# Minibinder variants against a Micromonospora protein

The target is a Micromonospora protein containing a methylated-DNA-[protein]-cysteine S-methyltransferase DNA binding domain.

Target sequence: MTNGMRAQWALQARAALIVAAMRRSILTYGELGAAIGISGVGLRNQLRHVLVDVSNECIAHKEPSLAALVVNASTGQPGAGWQDGKVPWHGEVQRVFRYWAGPRGAKKGTADDDSSG

Starting binder: MSSIAEEIVEEAKEFMIKMDKKARKRLRKMSLDELEVYREETIEMLNSPPLKKESELVRNGFKSELELVEEIIKEKKEKQ

Predicted complex (target, then binder):
Amino acid sequence: MTNGMRAQWALQARAALIVAAMRRSILTYGELGAAIGISGVGLRNQLRHVLVDVSNECIAHKEPSLAALVVNASTGQPGAGWQDGKVPWHGEVQRVFRYWAGPRGAKKGTADDDSSG
Amino acid sequence: MSSIAEEIVEEAKEFMIKMDKKARKRLRKMSLDELEVYREETIEMLNSPPLKKESELVRNGFKSELELVEEIIKEKKEKQ
């Protein structure tokens, strides 16, 4: 039951994160939860598991990790699990933006959006 | 539809509105030249084989972005 829902949520999260990548947008955990219909206590913990599944799918597809686009609303920074990787977060975000933005995406990969608005 | 299902639908709509606002903010910072390039690249992505293999959610998101880009281009041209 729970594992089946996680697989469904991972597919939905992938779709939401691809669109975000194309738009050069970063999502908070709350925003990702809203996108896939998860809310309530434990949201962040559930999404960490979902994002592991998303990252593993990205590896299988030989894509940069879409999970790099998800940050804590309070810090604007990725969760602790991301920092265990060897690739700097900002670099991975730019690779994700370039991958989904099309042939000229390198110039579109500049993130100058203020997280506060 | 149950009240829980109604809440999930409303949260998804609010997410789409929020993403739309973020996209508009970013697009309005771009020059017309940059927007025209972005428009062409978005069309190229929509017609590409890799994107055709993605879900309808992904493809509809790209179509929505294209519509928004065209709207912002029109808006900027009208202010010239």

Every structure and outcome here is a computed prediction, with nothing measured in a lab.

## Near target Glu31, Ala15 and Trp100

Binder Lys18 forms a salt bridge with target Glu31. Is the Lys18Arg variant predicted to bind more strongly?

No, more weakly, and the starting design remains the reference. Arginine keeps the positive charge, but the variant has no reliable pose, so contacts cannot explain the loss.

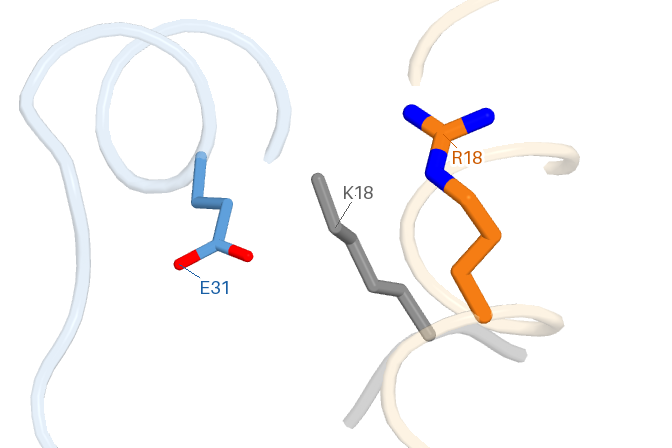
Lys18Arg near target Glu31, overlaid on the earlier pose, with the old side chain gray, the new one orange and target residues blue. Here and below, any dashes link polar atoms that lie close in one sampled model; the text follows the consensus of the predictions, so the two can differ.

Binder Leu57 rests against target Ala15. Does Leu57Met weaken predicted binding?

Yes, and it is dropped. The model cannot place this variant with confidence; methionine's longer chain may fit poorly against the small alanine.

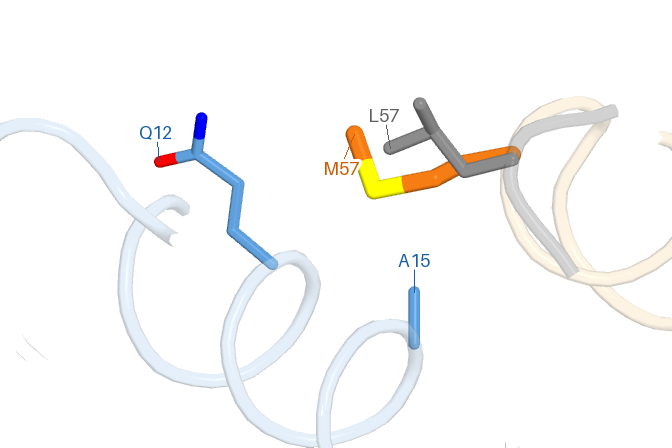
Leu57Met with target Gln12 and Ala15.

Binder Glu41 lies against target Arg104, while Pro50 has no steady partner. Does Glu41Phe + Pro50Arg make the binder less effective?

No, it is predicted to be far more effective, and becomes the reference. Phe41 covers target Trp100, Ala101 and Gly102, while Arg50 lies along target Tyr99 and hydrogen-bonds to its backbone. Binder Met19 loosens its contact with target Leu27. Gripping this aromatic stretch at two points probably helps, though neither mutation can take sole credit.

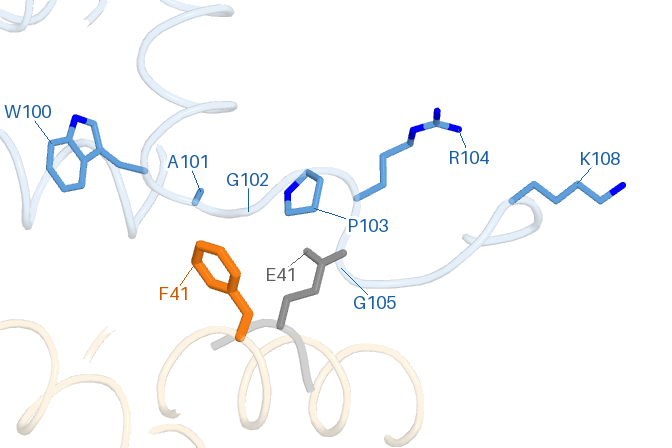
Glu41Phe with target Trp100 through Gly105.

Binder Val58 sits against target Ala15 and Ile18. Should I expect Val58Met to leave binding intact?

No, the prediction is far worse, and valine stays. No trustworthy pose emerges. Methionine is also hydrophobic, so its length or shape is the likely problem.

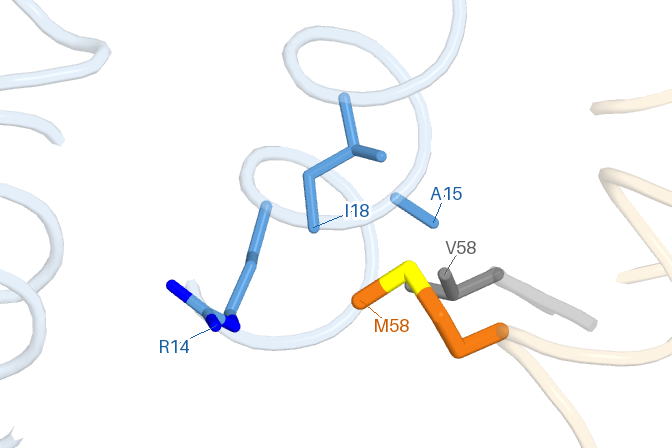
Val58Met with target Arg14, Ala15 and Ile18.

## Aromatic contacts and the surrounding positions

Binder Phe15 contacts target Leu27, Glu31, Ala34 and Ala35, and binder Phe62 contacts target Ile18 and Met22. Would Phe15His + Phe62Trp bind better or worse than the reference?

Neither: predicted binding is about the same, and the pair is not kept. His15 meets target Gly30 and Ala34, Trp62 retains both partners, and binder Leu57 leaves target Ala15. Both sites may accept other rings, or the effects may cancel.

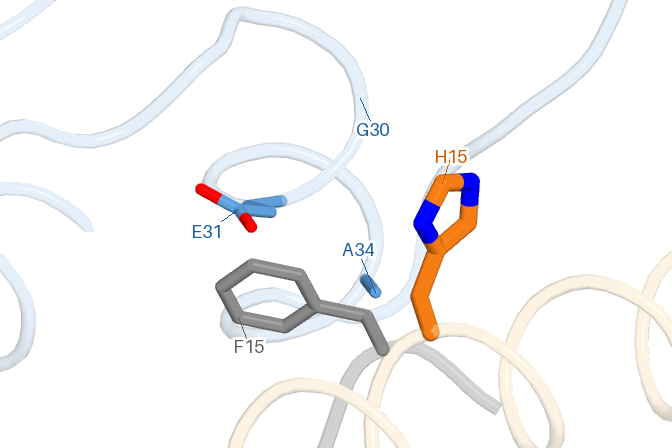
Phe15His with target Gly30, Glu31 and Ala34, the old binder overlaid on the new pose.

Binder Glu34 touches target Ala106 and lies near the like-charged target Asp112. Is Glu34Asp predicted to bind more strongly?

No, it appears comparable, so glutamate stays. The shorter Asp34 only grazes target Gly105, suggesting that contact with this loop matters little.

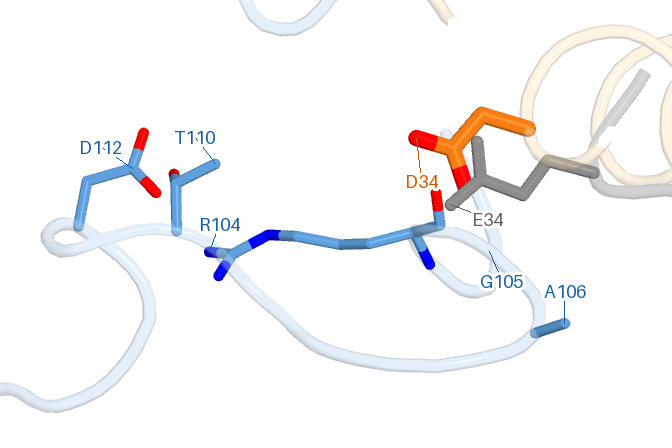
Glu34Asp with target Arg104, Gly105, Ala106 and Asp112.

Binder Val58 still faces target Ala15 and Ile18. Does Val58Gln weaken predicted binding?

Yes, greatly, and it is discarded. Again the pose is uncertain. Polar glutamine and nonpolar methionine are both longer than valine, which points to a tight space suited to a compact side chain.

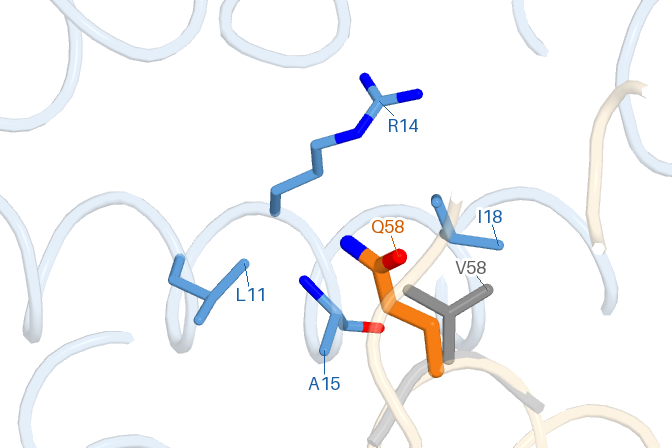
Val58Gln with target Leu11, Arg14, Ala15 and Ile18.

Binder Met19 now just brushes target Arg23 and Leu27. Does Met19Gln make the binder less effective?

No, it is predicted to be more effective, and joins the reference. Gln19 lightly touches those residues plus target Ser25 and Glu31. An amide may suit this largely polar rim, although such faint contacts do not really explain the gain.

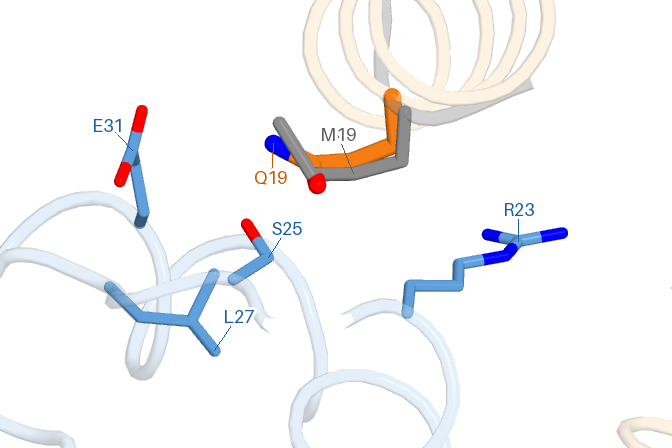
Met19Gln with target Arg23, Ser25, Leu27 and Glu31.

Binder Phe62 leans on target Ile18 and Met22. Should I expect Phe62Tyr to change binding?

Yes, for the better in the model, and it is carried forward. Tyr62 gives up target Ile18, keeps Met22 and hydrogen-bonds to the backbone of target Trp100. The added hydroxyl probably accounts for the gain, giving a hydrophobic ring a polar anchor.

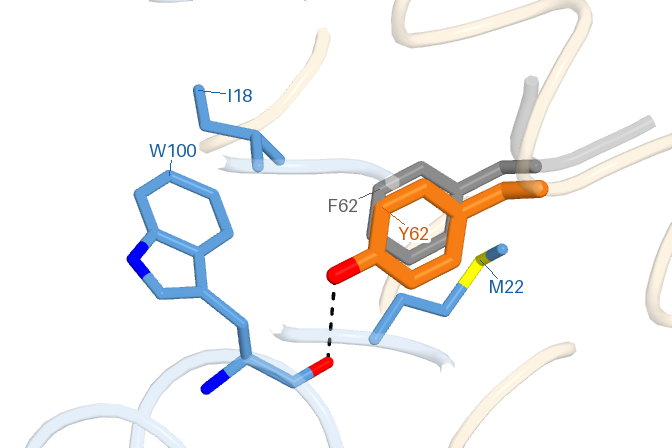
Phe62Tyr with target Ile18, Met22 and Trp100.

## The binder's first helix and other contact sites

Binder Lys22 grazes target Glu31, while binder Glu65 rests on target Met22 and forms a salt bridge with target Arg23. Would Lys22Arg + Glu65Leu bind better or worse?

Neither, by prediction, so the reference stands. Arg22 gains a salt bridge to target Glu31 and hydrogen bonds to target Ser25 and the Ile26 backbone. Leu65 touches target Met22 and Arg23 but cannot pair charges. Binder Phe15 shifts toward target Ala16 and Val19, so gains and losses may balance.

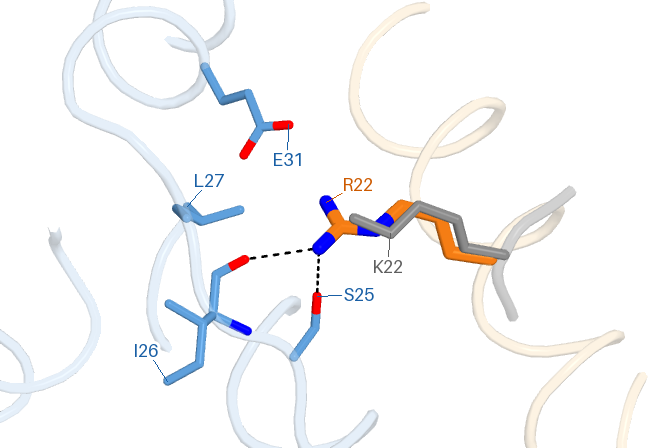
Lys22Arg with target Ser25, Ile26, Leu27 and Glu31.

Binder Gln19 skims target Arg23, Ser25, Leu27 and Glu31. Is Gln19Trp predicted to bind more strongly?

No, more weakly, and glutamine stays. Trp19 presses against target Val19, Ala20, Arg23 and Leu27, yet the extra contact does not pay. As with methionine, a hydrophobic side chain seems less suited to this rim.

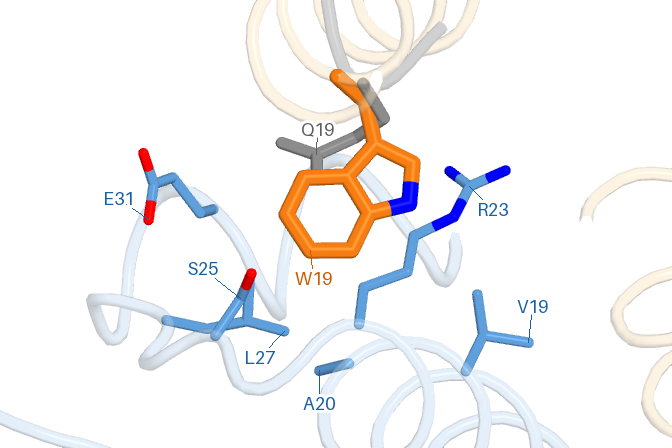
Gln19Trp with target Val19, Ala20, Arg23 and Leu27.

Binder Phe15 covers target Leu27, Glu31, Ala34 and Ala35, and binder Met45 rests on target Trp100. Does Phe15His + Met45Ile weaken predicted binding?

Yes, sharply, and both are dropped. His15 loses only target Leu27, while Ile45 has no lasting target contact. Since His15 was tolerated in an earlier pair, the shorter reach of isoleucine is the likelier cause, though it is not tested alone.

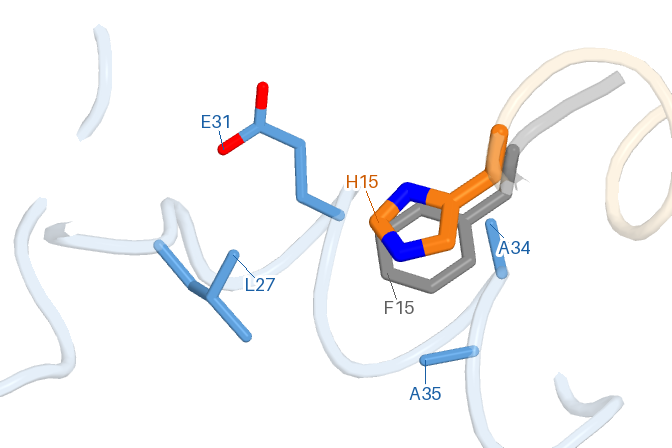
Phe15His with target Leu27, Glu31, Ala34 and Ala35.

Binder Ala12 scarcely reaches target Ala34. Does Ala12Met make the binder less effective?

Yes, according to the model, so alanine stays. Met12 meets target Ala35, and binder Asp20 gains a salt bridge to target Arg23. However, binder Ile8 leaves target Gly37, and binder Phe15 leaves target Glu31 and Ala34. The added bulk may displace the helix.

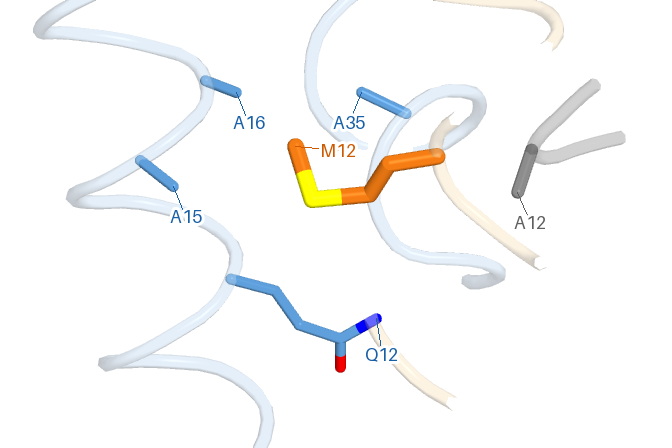
Ala12Met with target Gln12, Ala15, Ala16 and Ala35, the old binder overlaid on the new pose.

## Facing target Ala15 to Arg23 and Tyr99

Binder Arg50 lies along target Tyr99 and bonds to its backbone, while binder Gly61 sits at the fringe of target Val19 and Met22. Should I expect Arg50Val + Gly61Asn to leave binding intact?

No, the prediction worsens, and neither is kept. Val50 touches target Trp100 instead, and Asn61 meets target Val19. The lost hydrogen bond or a polar amide against valine could each be responsible.

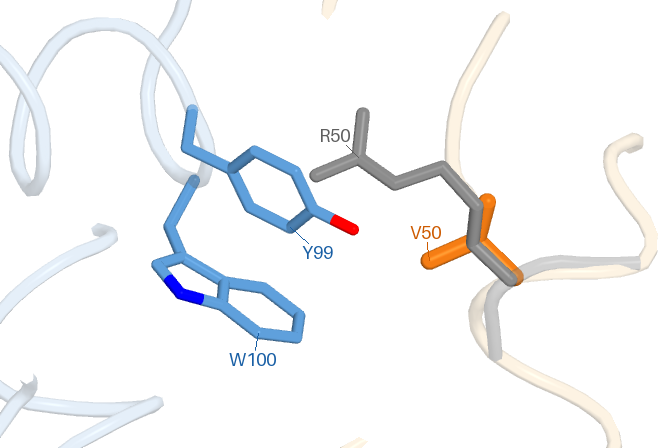
Arg50Val with target Tyr99 and Trp100.

Binder Arg26 lies against target Arg23 and hydrogen-bonds to its backbone; binder Tyr62 touches target Met22 and bonds to the target Trp100 backbone. Would Arg26Glu + Tyr62Trp bind better or worse?

Far worse in the prediction, leaving the reference unchanged. Glu26 only brushes target Arg104, Trp62 contacts target Ile18 and Met22, and binder Phe41 slips off target Trp100. Both backbone hydrogen bonds disappear, a plausible cause, but the mutations' shares are unknown.

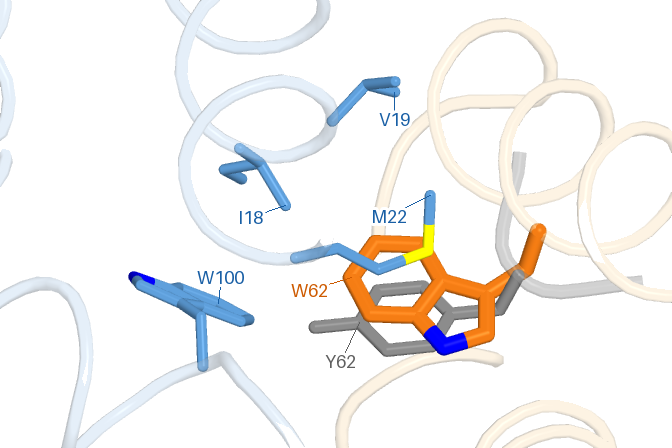
Tyr62Trp with target Ile18, Val19, Met22 and Trp100.

Binder Leu57 contacts target Ala15. Is Leu57Val predicted to bind more strongly?

No, it appears comparable, and leucine is retained. Val57 keeps the contact. Given the methionine result, this site seems to prefer branched hydrophobic side chains.

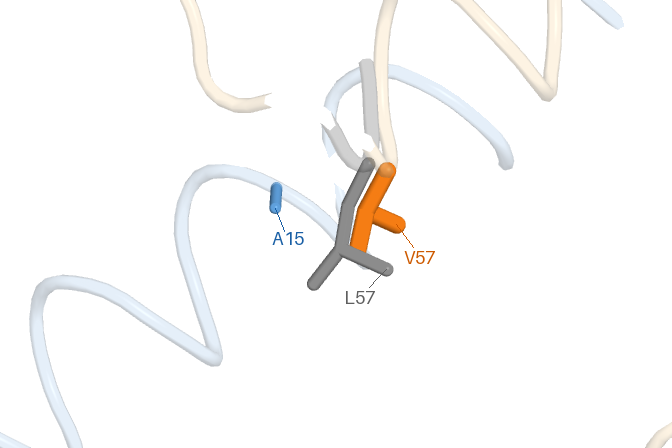
Leu57Val with target Ala15.

Binder Glu65 touches target Met22 and pairs with target Arg23. Does Glu65Ser weaken predicted binding?

No, it is about unchanged, and glutamate stays. Ser65 hydrogen-bonds to target Arg23, while binder Phe15 moves toward target Ala16 and Val19. Together with the Leu65 variant, this suggests the salt bridge is dispensable.

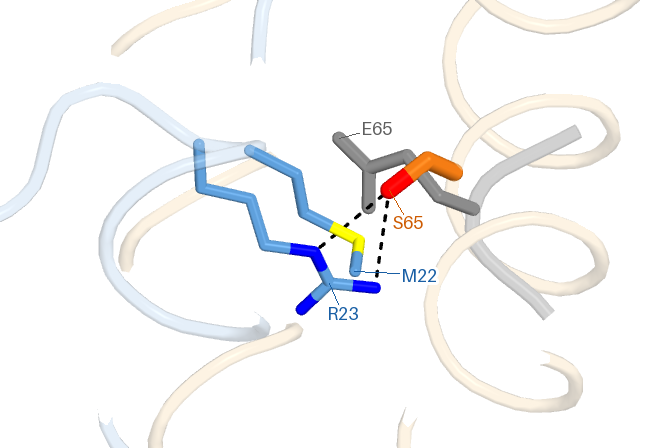
Glu65Ser with target Met22 and Arg23.

## What this target wants from a binder

The best design carries Met19Gln + Glu41Phe + Pro50Arg + Phe62Tyr. It has a confidently modelled interface and is predicted to bind far better than the start.

Final binder: MSSIAEEIVEEAKEFMIKQDKKARKRLRKMSLDELEVYREFTIEMLNSPRLKKESELVRNGYKSELELVEEIIKEKKEKQ

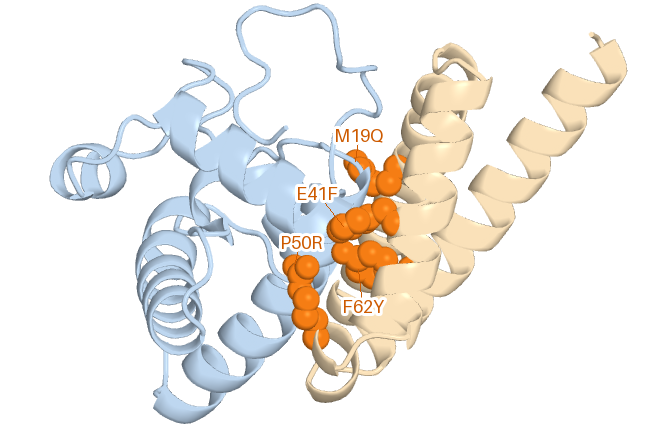
The final complex, with the target pale blue, the binder pale orange and side chains that differ from the start as orange spheres.

The predictions favor a binder that surrounds target Tyr99 and Trp100, with aromatic Phe41, long hydrophobic Met45, and Arg50 and Tyr62 hydrogen-bonding to the target backbone. Binder Arg26 makes a similar bond to target Arg23. Of these, only Tyr62 is tested alone.

At target Ala15 and Ile18, they favor branched hydrophobic residues: valine at binder position 58, and leucine or valine at 57. On the binder's first helix, they favor small Ala12, Lys18 and polar Gln19, with Phe15 covering target Leu27, Ala34 and Ala35. Binder positions 34 and 65 appear forgiving.

The changes to avoid, by these predictions, are long side chains at binder position 58, methionine at 12 or 57, arginine at 18, bulky hydrophobic residues at 19, and combinations that give up the backbone hydrogen bonds or the contacts with target Trp100.